Nanobody design against an O-spanin

A phenylalanine on one of the target's helices offers an aromatic surface in a site that also includes charged helical residues and a proline-containing loop. The target is an O-spanin from an unclassified Autographiviridae phage, possibly just one domain of it. All structures and effects described here come from computation, not experiment.

Target: MLFPTMLLTSCGIGIPGELLKDCAVPYLKDGPVVNQDIIDLAIEREFALKSCNVDKKALREFVKKHPKLREK

Starting nanobody: QVQLQESGGGLVQAGGSLKLSCTASGLTSDLYRGGWFRQIARKKREFVASILLIYGITNYLDSVKGRFIISRDDAKNTLYLQMNSLKPEDTAVYYCAAIAYDPPYPTYEYKIYWGQGTQVTVSS

Predicted structure:
Amino acid sequence: MLFPTMLLTSCGIGIPGELLKDCAVPYLKDGPVVNQDIIDLAIEREFALKSCNVDKKALREFVKKHPKLREK
Amino acid sequence: QVQLQESGGGLVQAGGSLKLSCTASGLTSDLYRGGWFRQIARKKREFVASILLIYGITNYLDSVKGRFIISRDDAKNTLYLQMNSLKPEDTAVYYCAAIAYDPPYPTYEYKIYWGQGTQVTVSS
């Protein structure tokens, strides 16, 4: 049984727990910081945001497939 | 201990196709969030695509939508970027990336992993 198919057919199912995790928020490393570390942090935060938006897209797809969650 | 390695880069003519691979080793889970970035010469590294591996939900940079396809293998150890209808402006070093969560819960600690990059050159 495929995992997404089982989620769609489960009685009394809650929202998939993977989608409820907080977005990643990278921080600067401990120790000496140079300008490249700041640039790298900005890139990592962009990836974290883009990945978190994919989680939200997955939640929107979940809501579409469960009409009771959409309320009319 | 997680290591990402890209492969599949090279020289290709405009209009052509190329498939990049990113193999992960040292994973402690079958599930993770993946993505691709690229760095065009003299520019900042920019987002290309992301995927939530367990569900296959994707997001793309607008300029690559319809041309690039991010995907995974059945073993969930390899991330792909199929690049079609390539243009000279797609010339860049391409990096794969992944976000992993520490097990088990309730912690939400994250680690971000990057590959070393693979060069893609699209000639006119």

Numbering is sequential along each chain, with no antibody scheme. Substitutions are always in the binder, and each trial modifies the reference, the best design up to that point.

Initially, the phenylalanine, target F47, contacts binder F37, A97, I99, I112 and W114. Binder R33 forms salt bridges with target E18 and D55, while CDR3 tyrosines lie against target K21 and A24.

Trial 1. The L52H/I99F/Y105W/Y108A variant looks like a worse binder than the reference in the prediction. It has no reliable pose, so its new contacts are unknown. In CDR3, I99 had packed against target A24 and F47, and both tyrosines against target K21. A rigid ring may fit position 99 poorly, but the four effects cannot be separated.

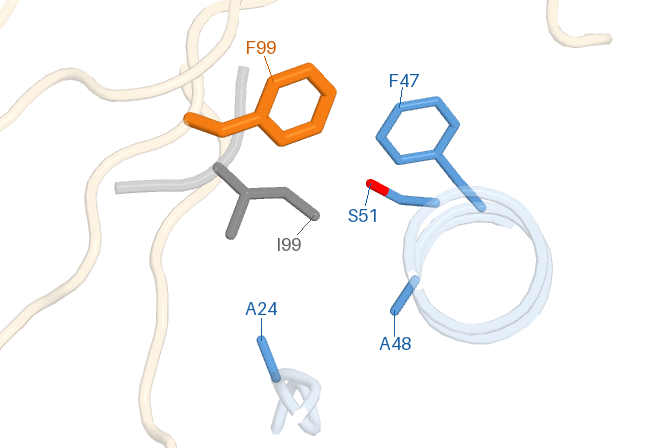
I99F near target A24 and F47, with the old side chain gray, the new one orange and target residues blue. Only one of the repeated predictions is pictured each time, with dashes for its possible hydrogen bonds; a bond that most other predictions lack is treated as absent in the text.

Trial 2. Should Y55Q/I57N/I99K/Y110F be adopted, the target is predicted to be held more weakly. Again the model cannot place the binder with confidence. Polar groups replace CDR2 side chains that covered target L19, V54, K57 and A58, and a charge arrives beside target F47. Either could plausibly undermine hydrophobic packing.

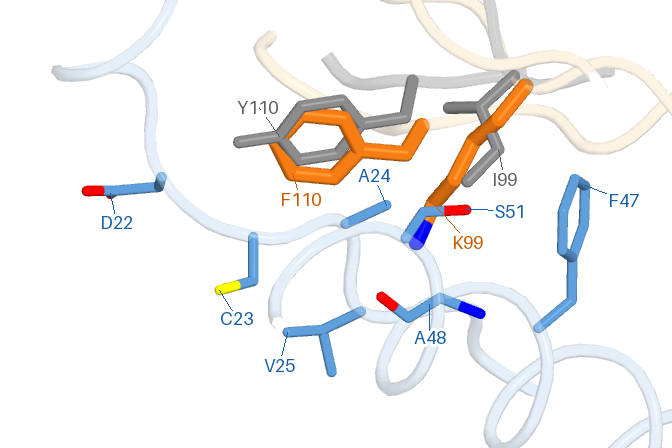
Y110F and I99K, laid onto the reference pose, near target A24, V25 and F47.

Trial 3. In the model, G34W/I57Y/A98I/I99Y appears to compromise binding. No dependable pose emerges. Binder G34 and A98 only grazed target F47, and I99 rested on it, so enlarging all three may crowd that region.

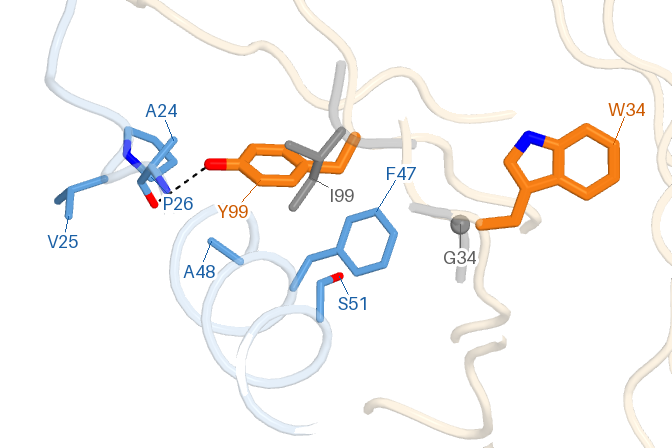
I99Y and G34W near target A24, F47 and S51.

Trial 4. With R33T/L52K/E109R/I112V in place, predicted binding rises, and this variant becomes the reference. The pose shifts. In CDR1, T33 gives up the arginine's salt bridges but packs against target F47 and hydrogen-bonds to target S51. In CDR2, K52 turns a marginal leucine contact into a salt bridge with target D55, hydrogen bonds to S51 and packing on V54. In CDR3, R109 reaches target Y27, as does the unchanged D102, while V112 keeps the isoleucine's partners. Moving the positive charge from 33 to 52 may let both positions suit their surroundings, though no substitution is tested alone.

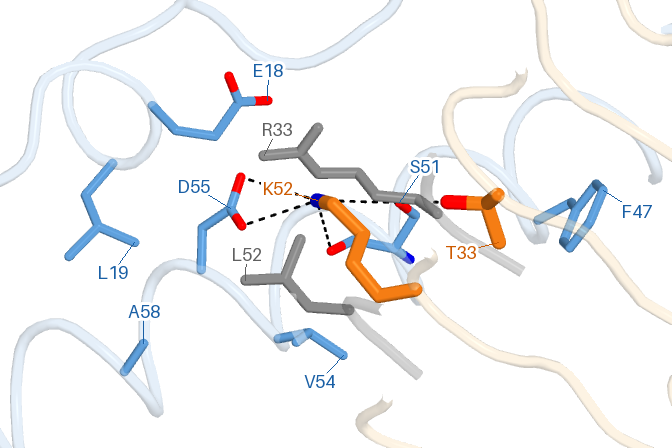
R33T and L52K near target E18, F47, S51 and D55.

Trial 5. The I54R/Y105E mutant is expected to bind about as well as the reference, which is retained. Like the isoleucine, R54 packs against target E18, but it forms no salt bridge and sits near the like charge of target K21. Position 105 loses only a glancing contact, which may explain its tolerance.

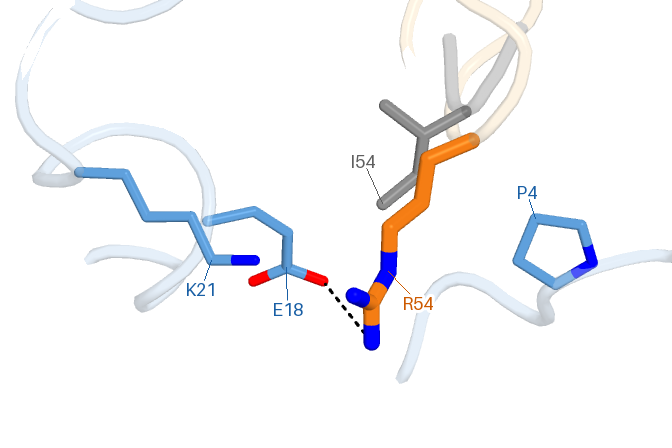
I54R near target E18 and K21.

Trial 6. S29I/K52N/L53F/R109L, compared with the reference, is predicted to reduce affinity. Binder N52 hydrogen-bonds to target D55 but lacks the lysine's salt bridge and its bonds to target S51. L109 still meets target Y27, and positions 29 and 53 have no stable contact before or after. The shorter, uncharged residue at 52 is thus the likeliest cause.

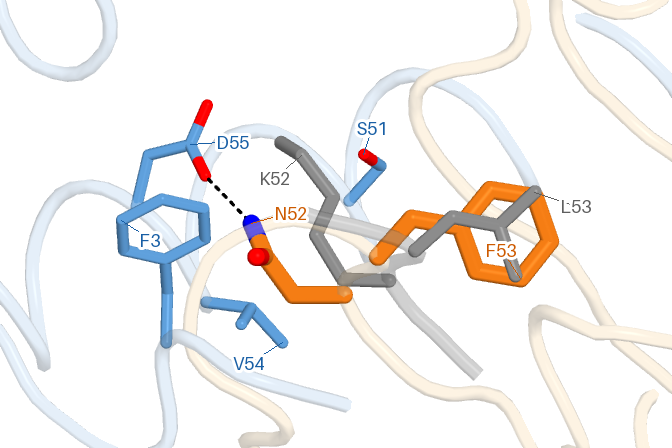
K52N and L53F near target S51, V54 and D55.

Trial 7. The Y105V/V112I variant is modelled as a worse binder than the reference. Binder I112 touches the same target residues as valine, P26, E44 and F47, while V105 makes no lasting contact. Binder Y32 and D102 lose their hold on target A24 and Y27. The extra carbon at 112 may nudge CDR3, but the contacts do not establish this.

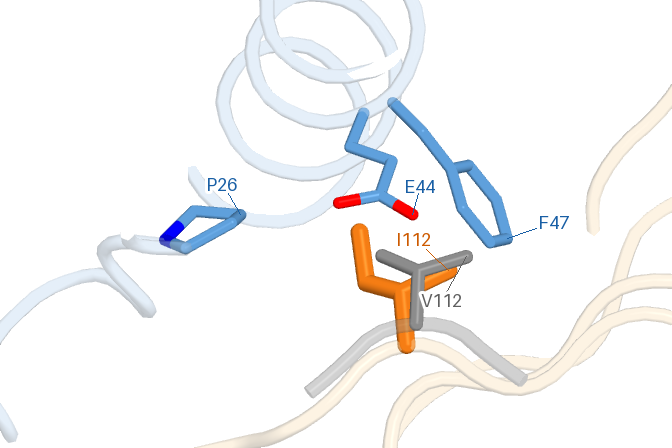
V112I near target P26, E44 and F47.

Trial 8. If S50N/R109P is adopted, the model expects a weaker hold on the target. Binder N50 only brushes the helix around target F47. P109 loses target Y27, and binder K52 loses its bond to the backbone of target S51. New contacts from binder I57, T58 and Y108 apparently fail to compensate, and proline may also constrain CDR3 unfavorably.

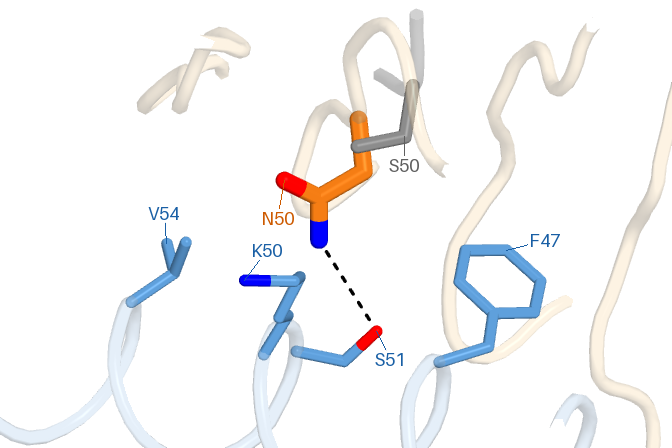
S50N near target F47, K50, S51 and V54.

Trial 9. By computation, L27I/V112K appears to compromise binding severely. The binder has no trustworthy pose. L27 made no regular target contact, so suspicion falls on the long, charged lysine. It replaces a compact side chain packed among target P26, F47 and E44, and the nearby acid evidently does not rescue it.

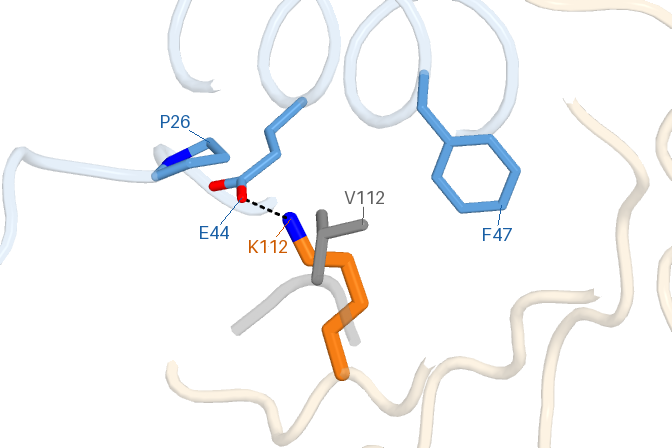
V112K near target P26, E44 and F47.

Trial 10. With Y55F/V112I in place, predicted binding falls. The pose is too uncertain to yield contacts. Binder Y55, which lay against target L19, loses just its hydroxyl. Both variants that restore isoleucine at 112 fare worse, suggesting that valine suits this pose, although each carries a second change.

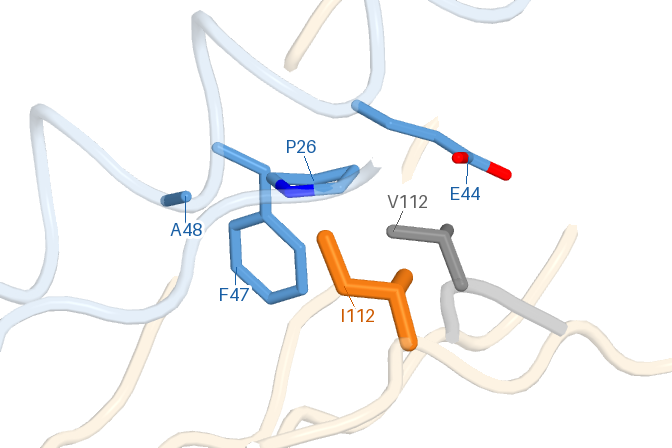
V112I near target P26, E44, F47 and A48.

Trial 11. The A98L/I99Y mutant should, by prediction, bind less avidly than the reference. Binder L98 remains peripheral to target F47. Y99 keeps the isoleucine's packing on target F47 and A48, and adds contact with S51 and a hydrogen bond to the A24 backbone. However, binder Y32 and D102 lose their contacts with the target loop, so the added bulk may displace neighbors.

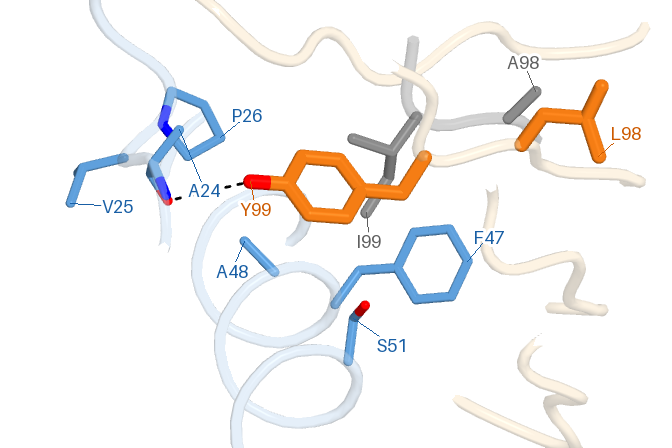
I99Y and A98L near target A24, F47, A48 and S51.

Trial 12. L31M/T33Y/D102V/R109M is predicted to lower affinity relative to the reference. The pose moves, and binder Y33 hydrogen-bonds to target D55 at the expense of threonine's packing on F47 and bond to S51. Binder K52 gains a salt bridge with target E18 but leaves V54. Neither V102 nor M109 holds target Y27, so losses on both helix and loop may contribute.

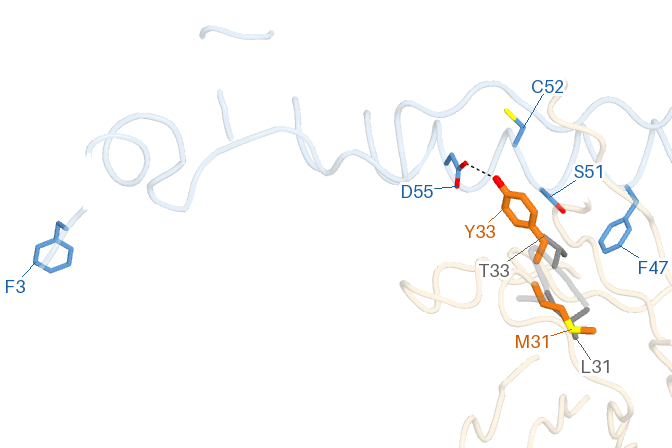
T33Y and L31M near target F47, S51 and D55.

Trial 13. The D30Y/G34I/Y105L/R109H variant looks neither better nor worse than the reference in the model, and is not carried forward. Binder Y30 gains a hydrogen bond to target E18, H109 preserves packing on target Y27, and I34 stays marginal. Binder T33 loses its bond to target S51, and D102 leaves Y27. Gains and losses may cancel.

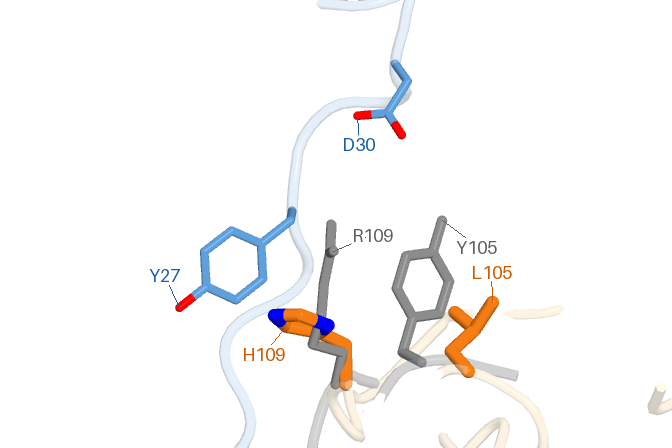
R109H and Y105L near target Y27 and D30.

Trial 14. Should Y32R/K52R be adopted, the target is predicted to be held more tightly, so this pair enters the reference. Binder R52 gives up lysine's bonds to target S51 but forms salt bridges with both E18 and D55 while still packing on V54. Binder R32 exchanges tyrosine's contacts with target A24 and D55 for a hydrogen bond to the D22 backbone. Arginine's broad charged group plausibly suits a pair of acids, though the credit is shared.

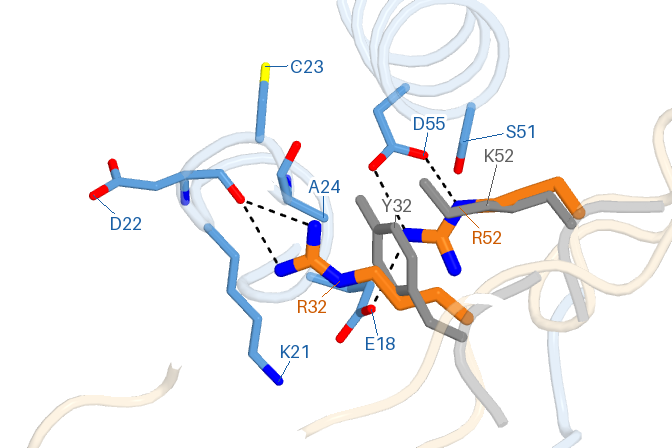
K52R and Y32R near target E18, D22 and D55.

Trial 15. In the calculations, Y108G/Y110G appears to boost binding, and the variant becomes the reference. Binder Y108 had no consistent contact, and Y110 packed against target A24. Both glycines now form backbone hydrogen bonds with target V25, probably because removing the rings lets CDR3 bend and approach more closely. Binder Y101 engages target D22 and A24, and R32 moves from D22 to a salt bridge with D55. Binder D102 loses its hydrogen bond to target Y27.

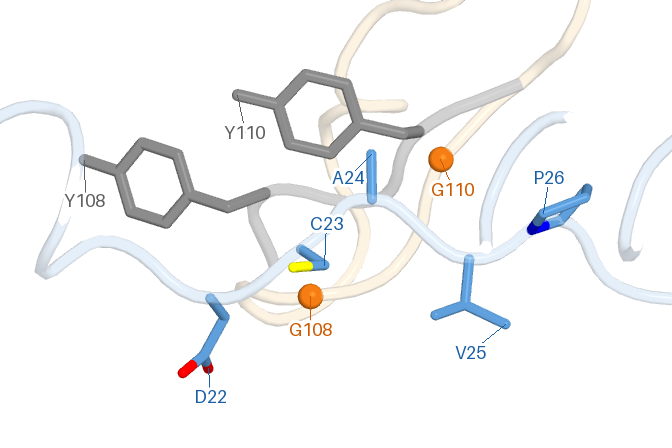
Y110G and Y108G near target A24, V25 and P26.

Trial 16. With I57L/K111Y in place, predicted binding falls sharply. No convincing pose remains. Binder I57 had packed against target V54, and K111 had no persistent contact. Altered branching at 57 or a ring beside the new glycines could be responsible, but the contacts do not explain so large a drop.

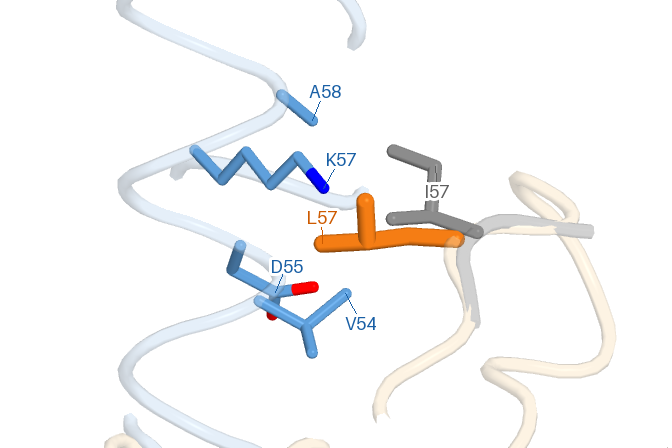
I57L, laid onto the reference pose, near target V54, K57 and A58.

The best design comes from trial 15 and carries Y32R/R33T/L52R/Y108G/E109R/Y110G/I112V. It is predicted to bind far better than the starting nanobody, with moderate confidence in the modelled interface.

Final nanobody: QVQLQESGGGLVQAGGSLKLSCTASGLTSDLRTGGWFRQIARKKREFVASIRLIYGITNYLDSVKGRFIISRDDAKNTLYLQMNSLKPEDTAVYYCAAIAYDPPYPTGRGKVYWGQGTQVTVSS

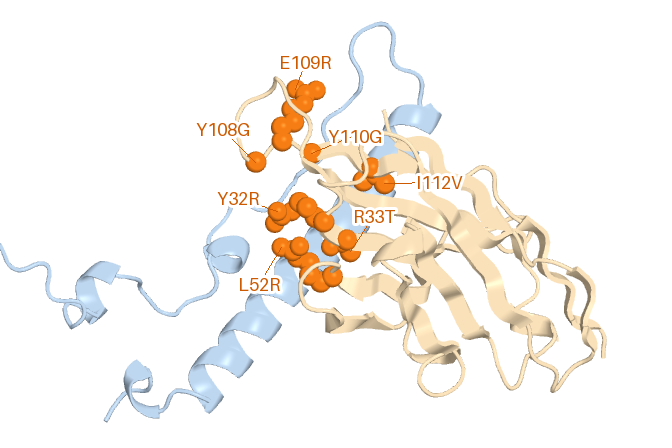
The final complex, with the target pale blue, the binder pale orange and side chains that differ from the start as orange spheres.

For this target, the predictions favor a closely fitted, largely hydrophobic surface around its F47, built from binder F37, A97, I99 and V112, with T33 also bonding to target S51. Beside it, binder W114 covers target I43 and hydrogen-bonds to E44. The target's E18 and D55 suit long, positive side chains, here arginines at binder 32 and 52. Its loop favors backbone pairing of V25 with glycines at binder 108 and 110, flanked by Y101 against target A24 and R109 against target Y27. Binder Y55 and I57 cover target L19 and V54 and are best retained.

The predictions argue against rings or charge at binder 99, anything larger than valine at 112, a short neutral residue at 52 and proline at 109. Each of these cautions rests on combined substitutions and remains an inference.